User: How does a small protein grip a surface crowded with both positive and negative charges, broken only by scattered nonpolar patches? The target is ribonuclease HII from Parabacteroides distasonis, and the design is a 76-residue minibinder.

Target: MLLPYMETGRIEAGCDEAGRGCLAGAVFAAAVILPEDFKNEDLNDSKQLSEKKRYKLRPVIEREAIAWAVGIVSPEEIDKINILKASFLAMHRAIEQLKVRPEHLLIDGNRFTPYPDIPHTTVVKGDGKYLSIAAASILAKTYRDDYMNELALEYPAYHWLDNKGYPTKVHREAIRTHGITPYHRKTFTLLPEQLTLGF

Starting binder: MSLEDLLKNYVKEYFKELKKQNPDYEINPEDVAEKFMDYMAEKGLDGKLEEVETLKELIKMVDKLLEEAEEEYKKQ

The two are predicted to dock like this:
Amino acid sequence: MLLPYMETGRIEAGCDEAGRGCLAGAVFAAAVILPEDFKNEDLNDSKQLSEKKRYKLRPVIEREAIAWAVGIVSPEEIDKINILKASFLAMHRAIEQLKVRPEHLLIDGNRFTPYPDIPHTTVVKGDGKYLSIAAASILAKTYRDDYMNELALEYPAYHWLDNKGYPTKVHREAIRTHGITPYHRKTFTLLPEQLTLGF
Amino acid sequence: MSLEDLLKNYVKEYFKELKKQNPDYEINPEDVAEKFMDYMAEKGLDGKLEEVETLKELIKMVDKLLEEAEEEYKKQ
């Protein structure tokens, strides 16, 4: 069973991100504040959380959360600052947009750039421990999937409908054949042969 | 180290860590596959992912490894 909170009696926001390891597309993050008495069997059910089930849960989270928001950092911004900082910036952008100010942040992972004036706790694999982080994971993933699906309409040759921008063989072969797009992260090693040339 | 070895080690450690924190949690292979790819990118090893044709194939490999880990866990 996922925990509804770390400490009762304070406003806690769970945060997670999606798309850090992709060759293409923005990185997304979400922040979610849930009621302390929030219950949802599907979110607690750890059996295969299919794409269909994630999309079924999204409107439930959006309706029942006290507050939620999504933050985005573009491929161009990722190239300027790096992916680790971009992930934290995406989370900061989500937190900034929350209509209710949290008193504590639960951050998936083991590192975080502190958000001004709000204490945080990092939770390794936190989407398997806290309901608010699991909810944030679903929002970050589903909104990023929507974004990649839209890009796939414009750039069908890269197979983003399937790979969501991840560095599969098919994605890299498409880069070799068709070149890069404006959505590729140009500072990433897009082709394995680049590792021997030094960039 | 081969991609298969790296994936096997990653899935085993992921399973152990999560079951320690939440023994009743059933792990989603799609989540593990995506987190593995994030891990590989962080380590500078994502070039080895060329050995995997599609994301769907990686998810299937992870699913099999999770089933094996679950079977081993139940024997203890």
């Amino acid at each position: 069973m996922l925990l509804p909170y770390m400490e009762t009696g304070r406003i806690e926001a769970g945060c997670d991100e999606a798309g850090r390891g992709c060759l293409a597309g923005a990185v997304f993050a979400a922040a979610v504040i849930l009621p302390e008495d929030f219950k949802n069997e599907d979110l607690n059910d750890s059996k295969q959380l299919s794409e269909k089930k994630r999309y079924k849960l999204r409107p439930v989270i959006e309706r029942e959360a006290i507050a939620w928001a999504v933050g985005i950092v573009s491929p161009e911004e990722i190239d300027k600052i790096n992916i680790l900082k971009a992930s934290f910036l995406a989370m900061h952008r989500a937190i900034e947009q929350l209509k209710v100010r949290p008193e504590h942040l639960l951050i998936d992972g083991n590192r975080f750039t502190p958000y001004p004036d709000i204490p945080h706790t990092t939770v390794v694999k936190g989407d398997g421990k806290y309901l608010s982080i699991a909810a944030a994971s679903i929002l970050a993933k589903t909104y990023r999937d929507d974004y990649m699906n839209e890009l796939a309409l414009e750039y069908p040759a890269y197979h983003w409908l399937d790979n969501k921008g991840y560095p599969t063989k098919v994605h890299r072969e498409a880069i070799r054949t068709h070149g890069i797009t404006p959505y590729h992260r140009k500072t990433f090693t897009l082709l394995p042969e680049q590792l021997t040339l030094g960039f | 180290m081969s991609l298969e070895d790296l994936l096997k080690n990653y899935v085993k450690e992921y399973f152990k860590e999560l079951k320690k924190q939440n023994p009743d949690y059933e792990i989603n292979p799609e989540d593990v596959a995506e987190k593995f790819m994030d891990y590989m990118a962080e380590k500078g090893l994502d070039g080895k992912l060329e050995e995997v044709e599609t994301l769907k194939e990686l998810i299937k490999m992870v699913d099999k490894l999770l089933e094996e880990a679950e079977e081993e866990y139940k024997k203890q």

Model: It has to balance charge pairing and shape against the cost of stripping water from polar groups. Every structure and change in binding here is predicted, with nothing measured. Each mutant is compared with the baseline, the best design so far.

User: What happens with L to M at position 18 and G to Y at position 47?

Model: This mutant is superior by the score and becomes the baseline. In binder helix 3, Y47 rests against target P192, which glycine only grazes, while M18 in helix 1 keeps leucine's contact with target K125. The added ring may help, but neither mutation is tested alone.

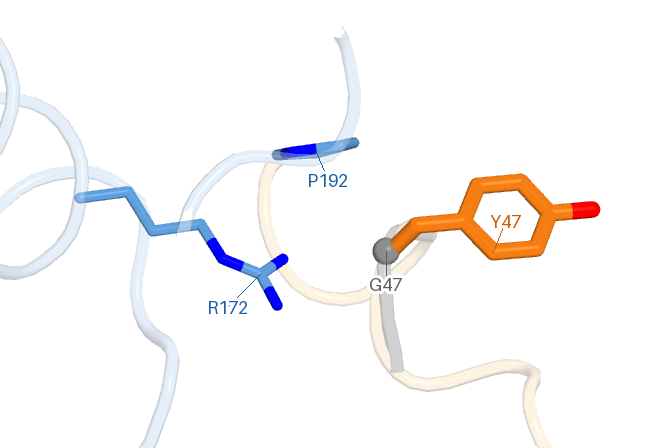
G to Y at position 47 near target R172 and P192, with old side chain gray, new orange and target residues blue. Each close-up shows one of several predicted models, with close polar atoms joined by dashes; the text follows the consensus of the predictions, so the two can differ.

User: And T to R at position 54?

Model: It is far inferior by the score, so threonine stays. This binder loop residue lightly brushes target D162, T168 and V170, and the mutant cannot be placed reliably. A long cation may fit poorly there, though no contacts confirm that.

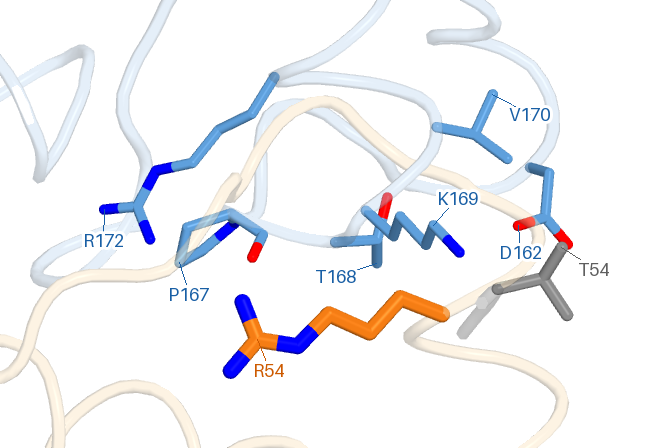
T to R at position 54, overlaid on the earlier pose, near target D162, T168 and V170.

User: What about Y to F at position 47?

Model: The two are about level by the score, and Y47 remains. Either ring lies against target P192, suggesting that the hydroxyl adds little.

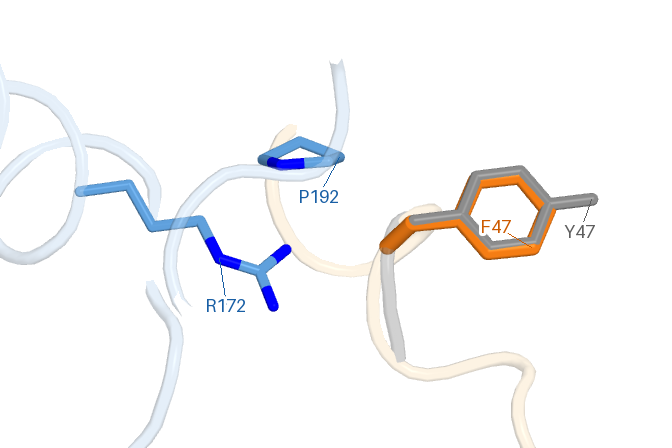
Y to F at position 47, with target R172 and P192.

User: Y to R at position 47, with L to I at position 55?

Model: By the score this pair is inferior, and it is dropped. R47 still meets target P192. In helix 4, I55 keeps target N163 and reaches T168, but loses leucine's packing and backbone hydrogen bond with target D162. Either mutation could be responsible.

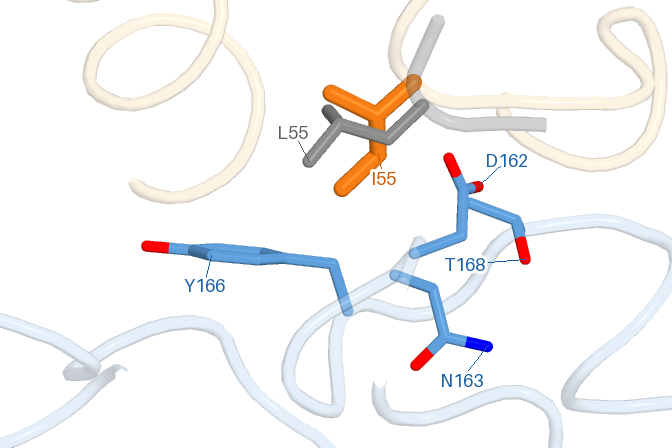
L to I at position 55, with target D162, N163 and T168.

User: How about D to N at position 46 and L to F at position 49?

Model: The mutant is superior by the score, and both helix 3 mutations carry forward. N46 keeps a backbone hydrogen bond to target R172 but gives up the salt bridge. F49, like leucine, sits against target P167. Its broader face may cover the proline better, although this pair alone cannot show that.

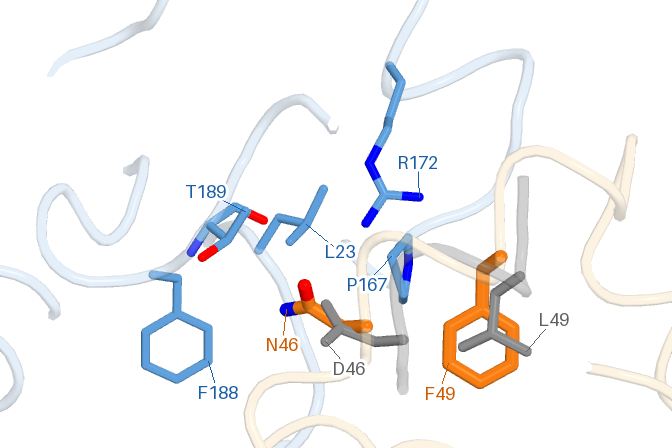
D to N at position 46 and L to F at position 49, near target P167 and R172.

User: What does M to F at position 37 do?

Model: It proves superior by the score and joins the baseline. In helix 2, methionine contacts target Y166, whereas phenylalanine spans both Y166 and P167. A rigid aromatic face plausibly suits these neighboring rings. Binder K35 also gains a salt bridge with target E17.

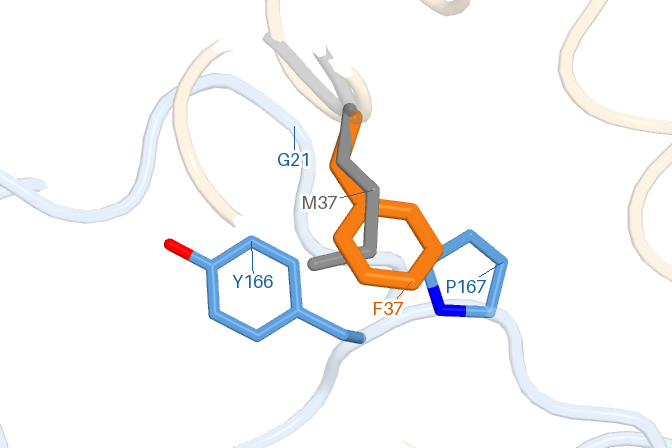
M to F at position 37, with target G21, Y166 and P167.

User: P to N at position 29, together with E to D at position 50?

Model: That combination is far inferior by the score and is discarded. Binder P29 in helix 2 leans on target Q48, while asparagine finds no lasting partner. D50 retains glutamate's contacts with target R176 and P192. Losing proline's packing or rigidity may matter, but it is not isolated.

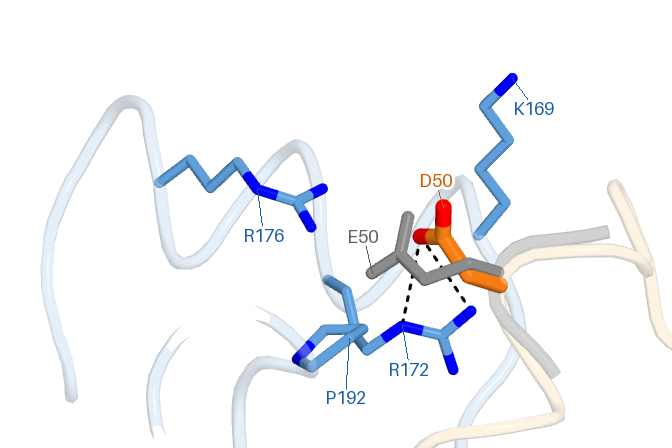
E to D at position 50, near target R176 and P192.

User: N to I at position 28 and F to V at position 37?

Model: The result is far inferior by the score, leaving the baseline unchanged. Binder loop residue N28 hydrogen-bonds to the backbone of target L49; isoleucine can only nestle against target S46 and L49. V37 still touches target Y166 and P167 and adds G21. The lost hydrogen bond, the lost ring or both could explain it.

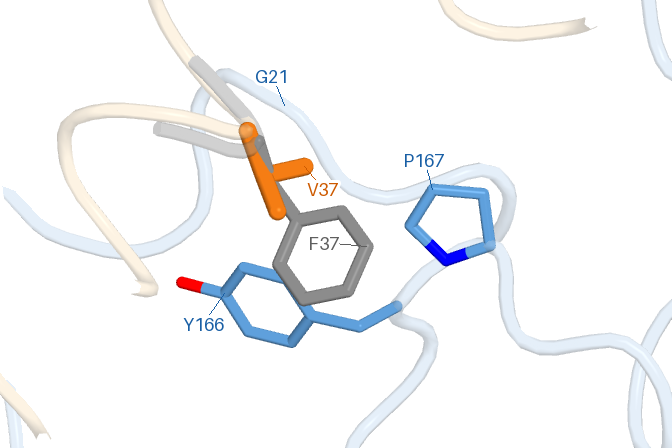
F to V at position 37, with target G21, Y166 and P167.

User: What about Y to F at position 14?

Model: By the score it is far inferior, so tyrosine stays. Y14 in helix 1 lies along target K125, and the mutant has no dependable modelled arrangement. The hydroxyl appears important, though that packing contact does not explain why.

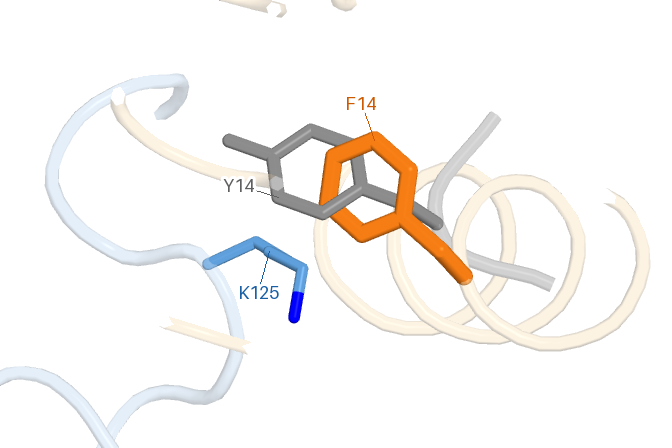
Y to F at position 14, overlaid on the earlier pose, beside target K125.

User: And Q to W at position 21?

Model: It roughly ties by the score and is not adopted. Q21 in helix 1 hydrogen-bonds to target K129 and the V124 backbone. Tryptophan instead presses against target L3, K129 and Y130, so new packing may offset the lost bonds.

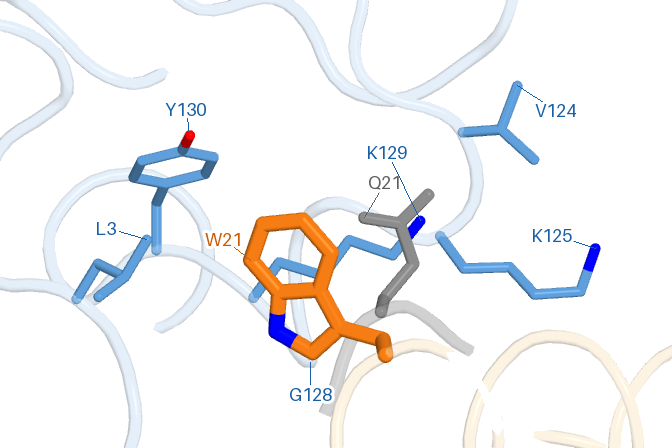
Q to W at position 21, near target L3, V124, K129 and Y130.

User: Y to F at position 14, now with E to F at position 42?

Model: This mutant is far inferior by the score and is set aside. E42 in helix 2 forms salt bridges with target R20 and R111, which phenylalanine cannot do, and no reliable placement emerges. Since F14 alone is already very costly, the effect of F42 is unknown.

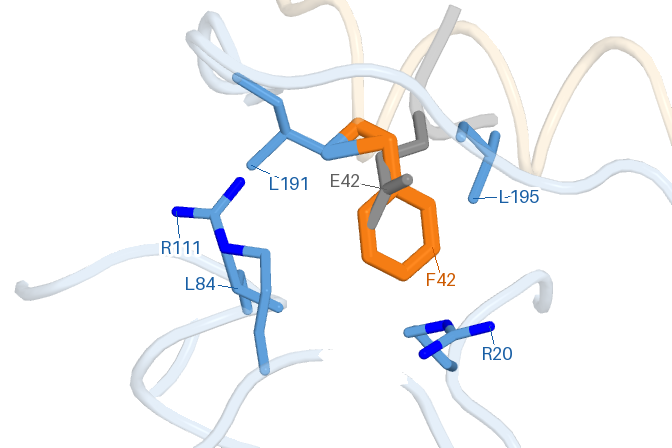
E to F at position 42, near target R20 and R111.

User: What does E to D at position 50 do alone?

Model: It is inferior by the score, and E50 stays. The shorter acid in helix 3 keeps the salt bridge to target R176 but leaves P192, while binder N46 loses a hydrogen bond to target R172. Reach may matter, although D50 does touch that proline when paired with N29. That pair's larger drop suggests N29 carries its own cost.

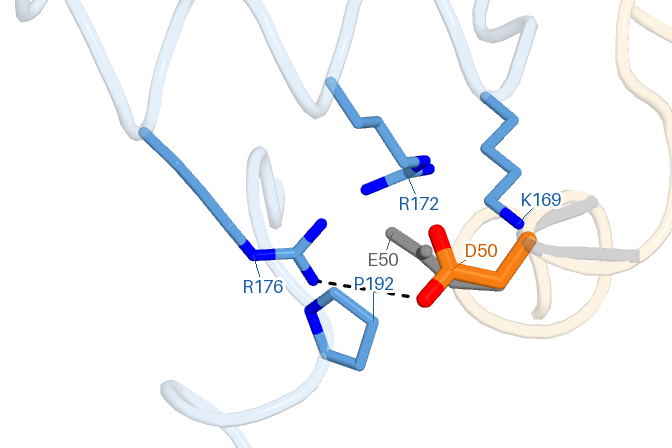
E to D at position 50, with target R172, R176 and P192.

User: And reverting N to D at position 46?

Model: By the score it is essentially unchanged, so N46 remains. A salt bridge replaces the side-chain hydrogen bond to target R172, and the backbone bond persists. This points to F49 as the likelier source of the earlier joint gain.

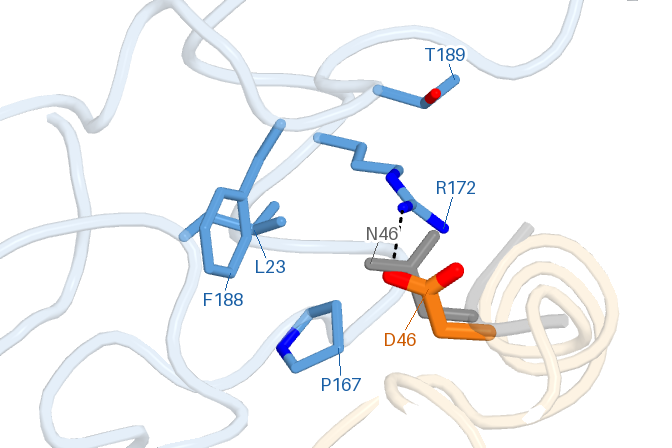
N to D at position 46, near target P167 and R172.

User: E to K at position 34, with E to L at position 50?

Model: Far inferior by the score, this pair is not kept. In helix 2, K34 still contacts target Y166, but loses the salt bridge to target K141 and brings positive charge near R54. L50 gives up target R176 and P192, merely skimming R172. Both mutations remove charge pairs, so either may contribute.

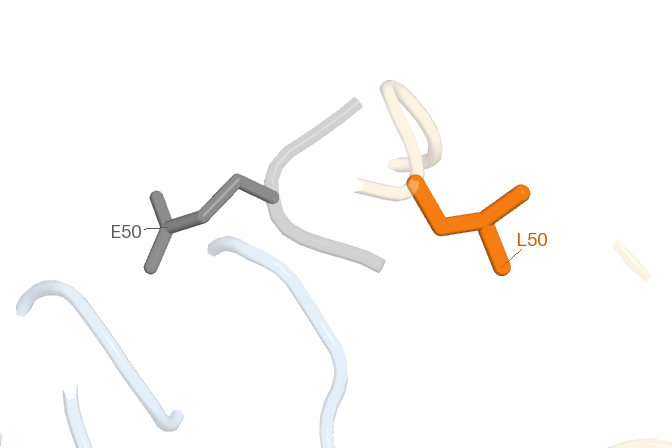
E to L at position 50, with the old binder overlaid on the new pose.

User: E to A at position 17 and E to D at position 30?

Model: The mutant comes out inferior by the score, and the baseline holds. In helix 1, A17 keeps target K125 but loses V124. In helix 2, E30 bridges target R54 and K141, whereas D30 reaches only R54. Shortening either side chain could account for the drop.

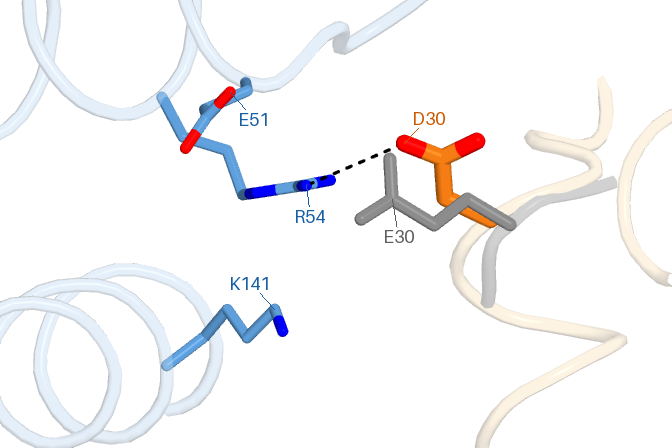
E to D at position 30, near target R54 and K141.

User: Which design is best overall, and what does this target want?

Model: The best carries M18, F37, N46, Y47 and F49. It is far superior to the start by the score, with a confidently predicted interface.

Final binder: MSLEDLLKNYVKEYFKEMKKQNPDYEINPEDVAEKFFDYMAEKGLNYKFEEVETLKELIKMVDKLLEEAEEEYKKQ

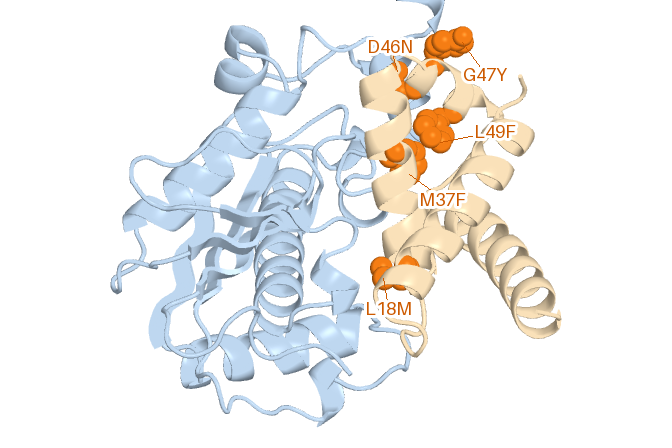
The final complex, target pale blue and binder pale orange, with mutated side chains as orange spheres.

The predictions favor aromatic rings on the target's nonpolar patches: binder F37 on Y166 and P167, probably F49 on P167, and tyrosine or phenylalanine at position 47 on P192. Around these, they favor keeping binder glutamates opposite target cations: E50 with R176 and, less certainly, E30 with R54 and K141, and E34 with K141.

They also favor retaining binder Y14 and T54, and possibly N28 and P29. Position 46 accepts asparagine or aspartate, and position 21 glutamine or tryptophan. For predicted binding, avoid removing the Y14 hydroxyl, placing arginine at position 54, or shortening those glutamates or sacrificing their negative charge.